Designing a minibinder against endonuclease YncB

A tryptophan sits beside a methionine in a loop of our target, endonuclease YncB, a member of the thermonuclease family from Cytophagales. This loop and a helix near the target's C-terminus form much of the site that the starting minibinder covers. All structures and binding effects here are computed estimates that experiments would have to confirm.

Target sequence: MKKLNLSLLIFFAAIPVLANDDITGKVTTVIDGNTVEILGDDNEKHKVILTGIDCPELTQAFGENAKRHLEKMMLNKKVVVKFKGKDMWGNRLAIVLIKGETDPRIDLLKEGLAWTSERNPDPELENLRIRAQEKRKGLWKEPTPTPPWTYRREQTMMEAKSS

Starting binder: QSEDFYDRFLYYYRLLRQARKDGVKFTPEDVKDFVKENSGTDNPDENERIAELLMRLLDDDYYYEEEQ

The binder has three helices and 68 residues. Higher numbers therefore belong to the target, and all others to the binder unless marked. Each candidate is made from the running best, initially the starting design.

We begin with L53Q/Y64A, both in helix 3. L53 rests against target T156, E159 and A160, while Y64 touches K86 and pairs with its backbone. The variant is predicted to lose much of its affinity, and no reliable bound arrangement emerges. Removing hydrophobic packing in two places is a plausible cause.

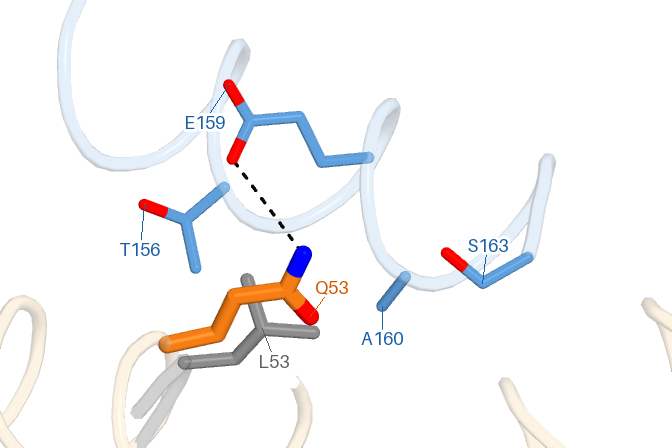
L53Q near target T156, E159, A160 and S163, with the old side chain gray, the new one orange and target residues blue. These views use one predicted model apiece and draw its polar contacts as dashes; only those that persist from model to model count as bonds in the text.

L53D/R56L changes the same leucine and an arginine that forms a salt bridge with target E159. Predicted binding goes down sharply, leaving no dependable complex. The likely trouble is that a negative charge arrives beside E159 just as a positive partner leaves.

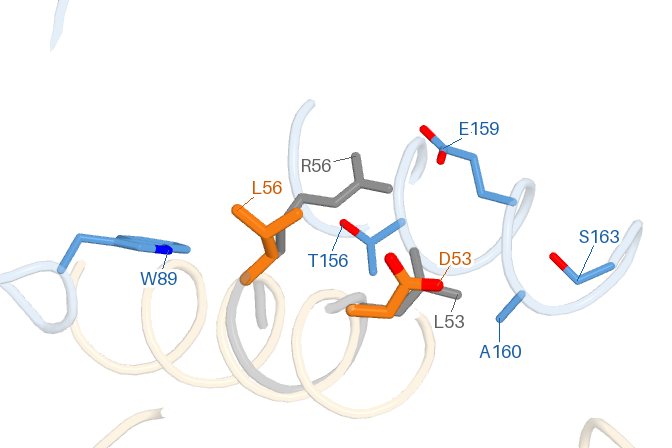
L53D/R56L laid onto the earlier pose, near target W89, T156, E159 and A160.

P28I/V31F alters helix 2, where P28 contacts target M88 and V31 only grazes it. Computed affinity moves downward. I28 meets W89 and F31 meets M88, but D59 loses its hydrogen bond to the M88 backbone. The added bulk may disturb the fit around this loop.

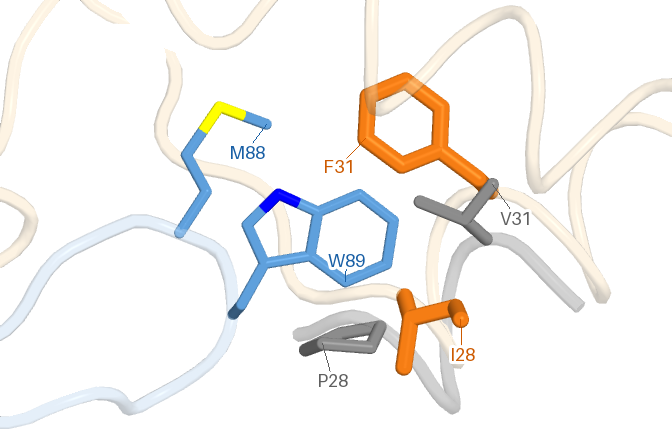
P28I/V31F beside target M88 and W89.

Y63R/Y64R/E67Q rewrites the end of helix 3. Y63 touches target L93, Y64 holds K86, and E67 has no steady partner. This variant is expected to gain affinity and becomes the running best. The binder shifts, and R64 forms a salt bridge with E118. Q67 lies against S117 and R119, hydrogen bonding to the backbones of E118 and R119. Together these contacts seem to outweigh placing R63 near R152 and R64 near R119.

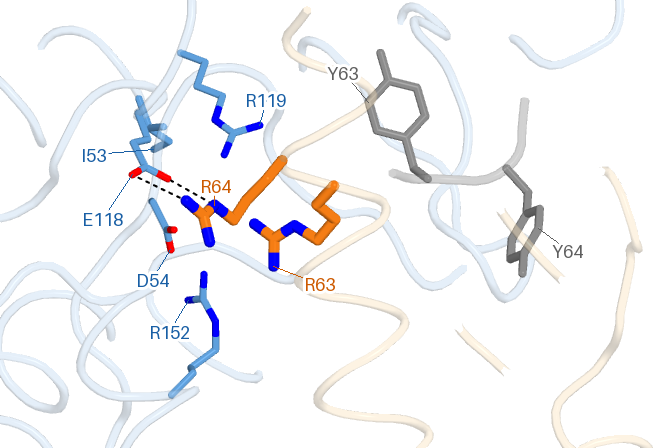
Y63R/Y64R near target E118, R119 and R152, with the old binder laid onto the new pose.

F26Y/L57F changes a loop residue lying on target M88 and a helix 3 residue lying on R153. Modelled binding stays about where it was, so the running best stands. Y26 keeps M88, and F57 extends to T156 and M157, but F9 loses M157. One contact may simply replace another.

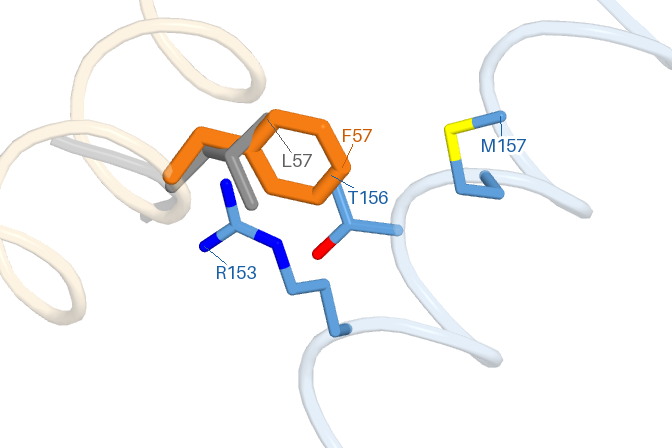
L57F beside target R153, T156 and M157.

Next comes F9Y/L57K/R63L. F9 in helix 1 covers target T156, M157 and A160, L57 touches R153, and R63 lies near R152. Predicted affinity moves far downward, with no trustworthy placement of the binder. Lysine beside R153 could be repelled, and the tyrosine hydroxyl could be costly to bury.

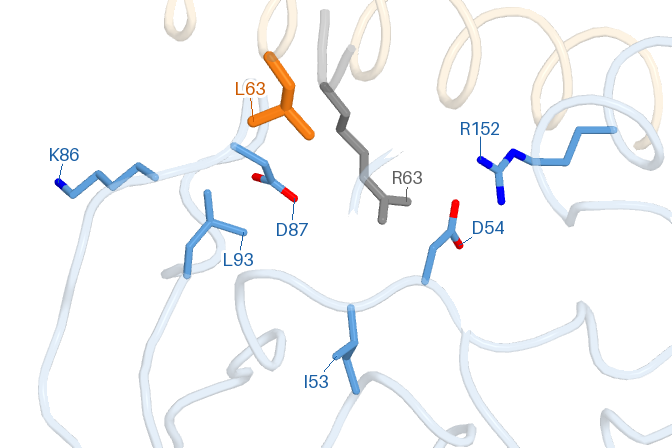
R63L among target K86, D87, L93 and R152.

L57A/Q67E shortens the leucine on target R153 and charges the glutamine that grips the S117 to R119 loop. The variant is predicted to lose affinity. A57 hydrogen bonds to R153 through its backbone, while E67 retains only S117. Glutamate lacks glutamine's hydrogen bond donor, which may explain why the bonds to the loop's backbone disappear.

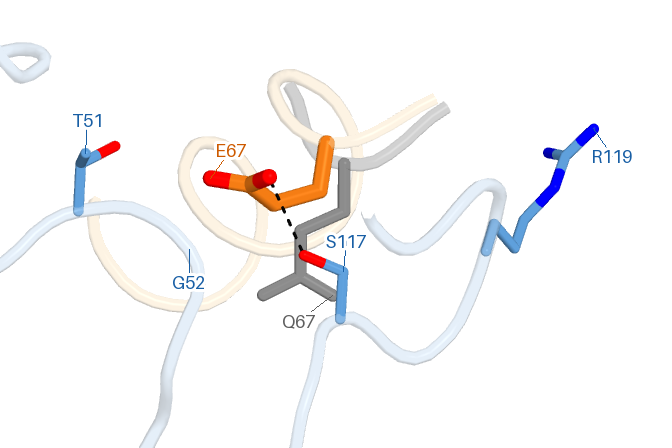
Q67E near target S117 and R119, with the old binder laid onto the new pose.

Y6K/R49A replaces a helix 1 ring spanning target M157, A160 and K161, and a helix 3 arginine that now only brushes E159 and S163. Computed binding goes down steeply, and the complex becomes uncertain. Since R49 makes so little contact, losing the ring is the likelier cause.

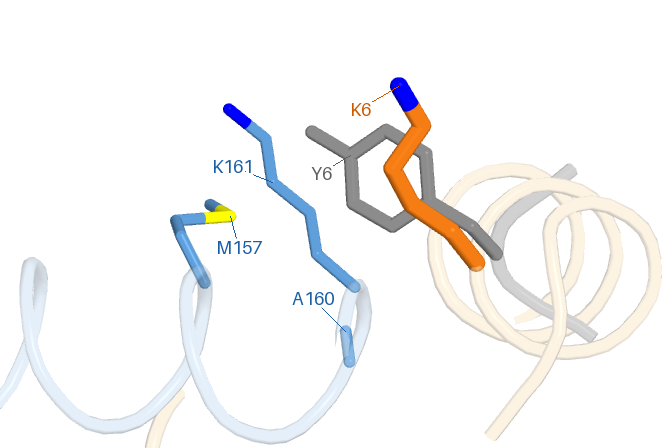
Y6K beside target M157, A160 and K161.

In F9Y/V31A/L53I, the original F9 and L53 both press on target T156 and A160, while V31 skims W89. Modelled affinity moves far downward, without a credible pose. Even these conservative mutations are poorly tolerated together, perhaps because the fit against the target helix depends on exact shape.

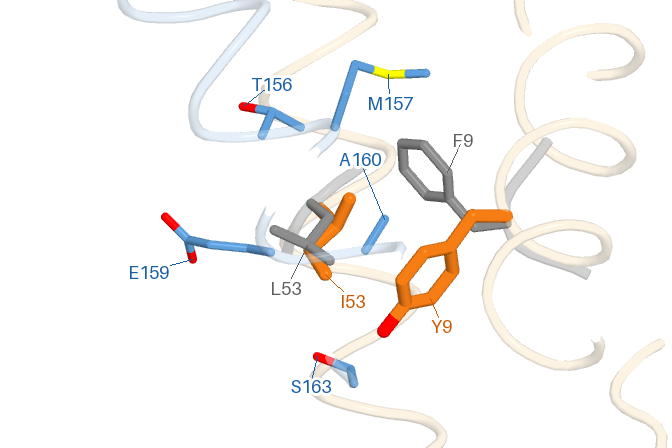
F9Y/L53I laid onto the earlier pose, near target T156, M157, E159 and A160.

F5L/L57A/Q68E involves F5 of helix 1, on target A160 and S163, along with L57, on R153, and the terminal Q68, which grazes R119. The variant is expected to lose a great deal of affinity. L5 keeps only A160, A57 has no stable contact, and E68 just reaches N120. Smaller side chains probably leave the target helix poorly covered.

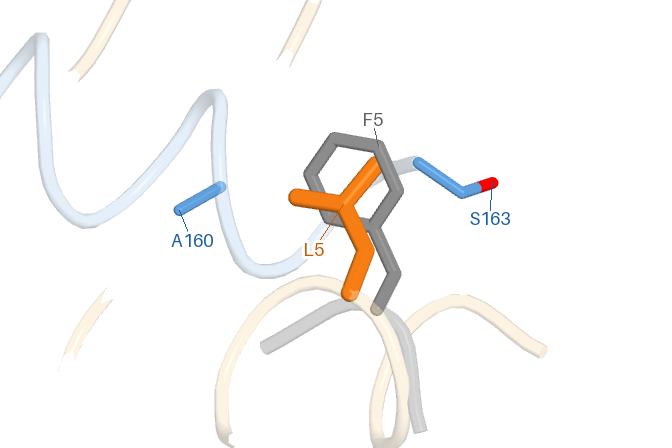
F5L beside target A160 and S163.

D59K/Y62Q/Q67E lies in helix 3. D59 contacts target M88 and W89 and bonds to the M88 backbone, Y62 touches D87 and M88, and Q67 holds the S117 to R119 loop. Predicted binding goes down. K59 keeps only W89, Q62 hydrogen bonds to W89, and E67 to S117. The lost bonds to the target backbone apparently matter more than relieving the repulsion between D59 and D87.

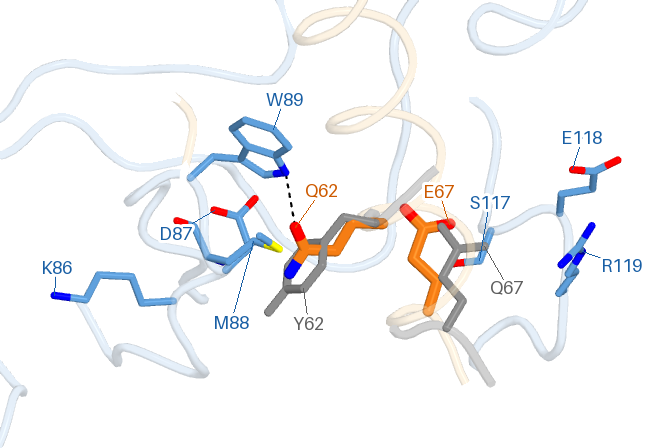
Y62Q/Q67E near target M88, W89, S117 and R119.

Y13D/L53H/Q67S changes a helix 1 tyrosine that grazes target R153, the leucine on T156, E159 and A160, and the same loop-binding glutamine. Computed affinity moves sharply downward. D13 gains a salt bridge to R153, H53 keeps the leucine's neighbours, and S67 bonds to target G52 and S117. However, the binder shifts, F26 leaves M88 and P28 leaves W89. The new polar contacts seem unable to repay the lost hydrophobic ones.

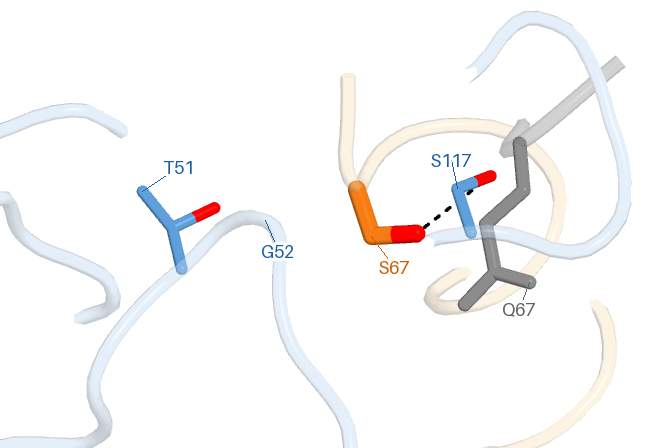
Q67S near target T51, G52 and S117, with the old binder laid onto the new pose.

R49H/E66Q changes two helix 3 residues: R49 brushes target E159 and S163, and E66 has no steady contact. The variant is predicted to gain affinity and becomes the running best. H49 rests on E159 and hydrogen bonds to it, while Q66 remains free. Elsewhere, S2 reaches S163 and D60 reaches R152. Histidine may fit this edge better, though removing the charge at 66 could also contribute.

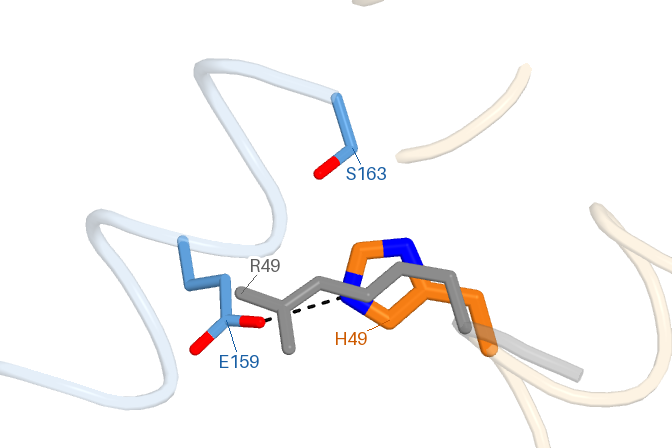
R49H beside target E159 and S163.

F9I/D59Y replaces the ring on target T156, M157 and A160 and the aspartate bonded to the M88 backbone. Modelled binding goes down a long way. In a shifted pose, I9 scarcely reaches A160, and Y59 bonds to D87 instead of M88 while still touching M88 and W89. Isoleucine probably cannot fill the space that the ring leaves.

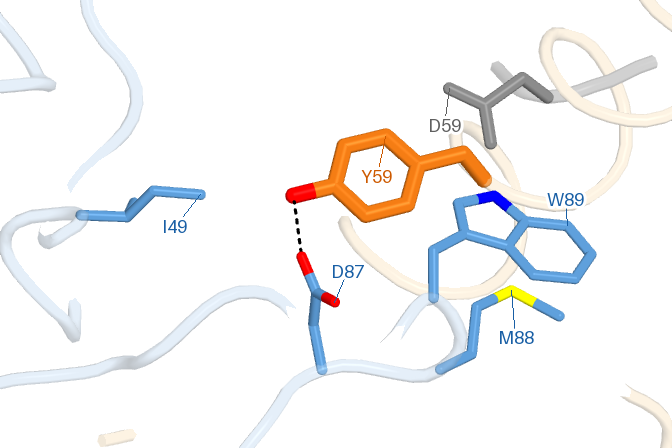
D59Y beside target D87, M88 and W89.

Consider F26M/L53M/D61E. F26 touches target M88, L53 sits on the target helix, and D61 in helix 3 forms a salt bridge with R153. Predicted affinity moves downward. Both methionines keep their predecessors' partners, but E61 loses the bridge, suggesting that side chain length matters here as well as charge.

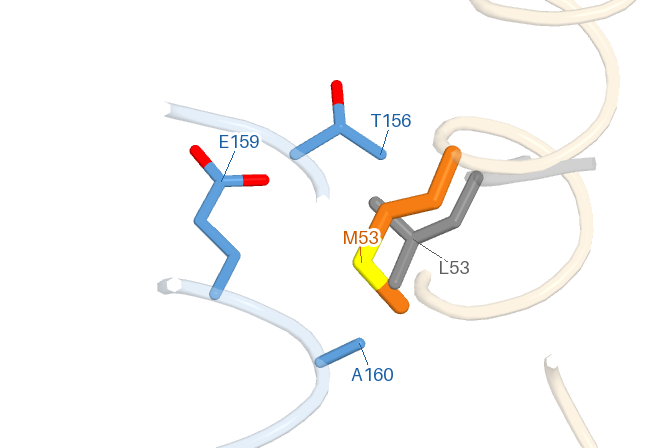
L53M beside target T156, E159 and A160.

Y6R/L10F/L53F faces the target helix, where Y6 covers M157, A160 and K161, L10 grazes M157, and L53 contacts T156, E159 and A160. The variant is expected to lose affinity heavily, and no reliable complex emerges. Loss of the tyrosine and crowding by the new rings are both possible causes.

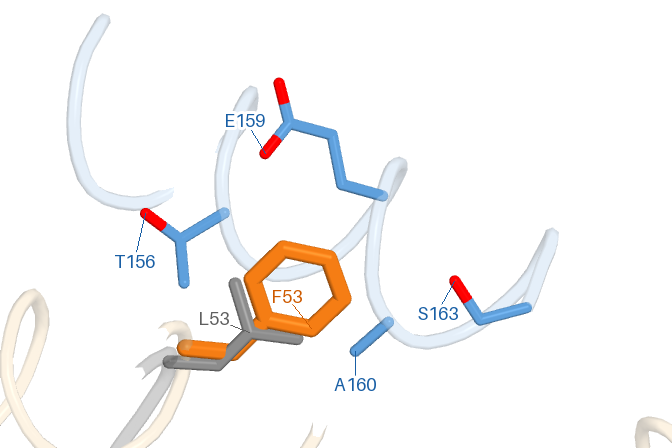
L53F beside target T156, E159, A160 and S163.

L53D/Q67T changes the leucine beside target E159 and the glutamine bonded to E118 and R119. Computed binding goes down drastically, with the binder's placement unresolved. Aspartate probably repels E159, and threonine may be too short to reach the loop backbone.

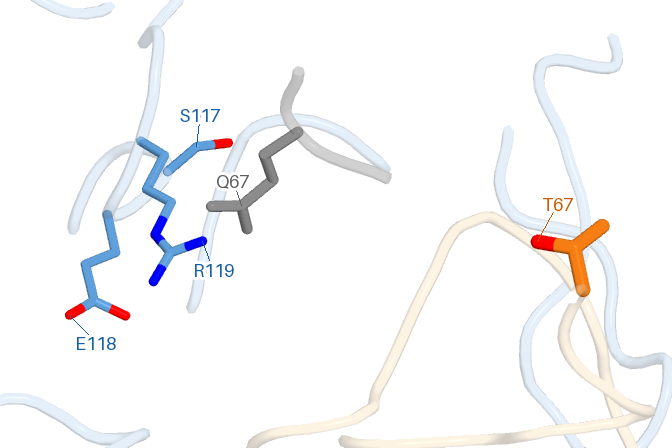
Q67T laid onto the earlier pose, near target S117, E118 and R119.

R20Q/D33Q neutralizes one residue in helix 1 and one in helix 2, neither in steady contact with the target. Predicted affinity moves upward, and this becomes the running best. Q20 only brushes target M88 and Q33 has no partner, so the contacts do not explain the gain.

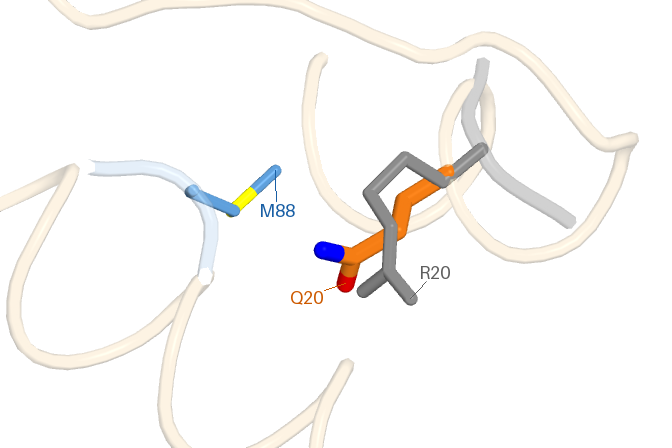
R20Q near target M88, with the old binder laid onto the new pose.

That candidate is the overall best. It carries R20Q/D33Q/R49H/Y63R/Y64R/E66Q/E67Q, has a confidently modelled interface, and is predicted to bind far better than the start.

Final binder: QSEDFYDRFLYYYRLLRQAQKDGVKFTPEDVKQFVKENSGTDNPDENEHIAELLMRLLDDDYRREQQQ

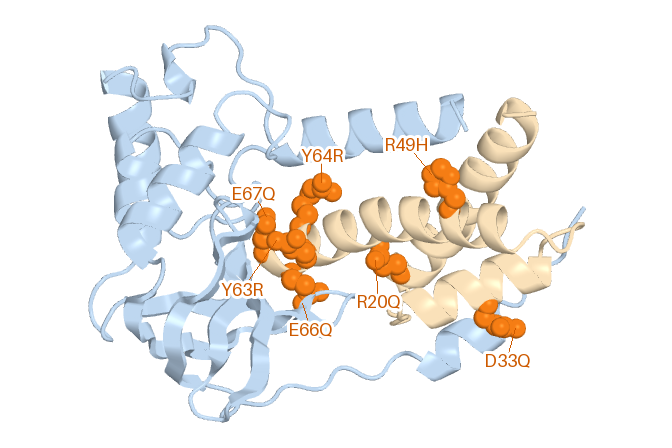
The final complex, with the target pale blue, the binder pale orange and side chains that differ from the start as orange spheres.

Against this target, the predictions favor hydrophobic cover for the helix around T156, M157 and A160. The binder supplies aromatic rings at 5, 6 and 9, leucine at 53, and leucine or phenylalanine at 57. Every candidate replacing L53 fares worse, although each carries other mutations too. At the target's M88 and W89 loop, the favored design packs with F26, P28, M55 and L58 and keeps D59 for its hydrogen bond to the backbone.

Around this core, the predictions favor polar side chains with suitable reach: H49 and R56 for target E159, D60 for R152, D61 for R153, R64 for E118, and Q67 for the backbone of E118 and R119. They argue against putting charges into the hydrophobic patch, shrinking its side chains, or giving up hydrogen bonds to the M88, E118 and R119 backbones in exchange for other contacts.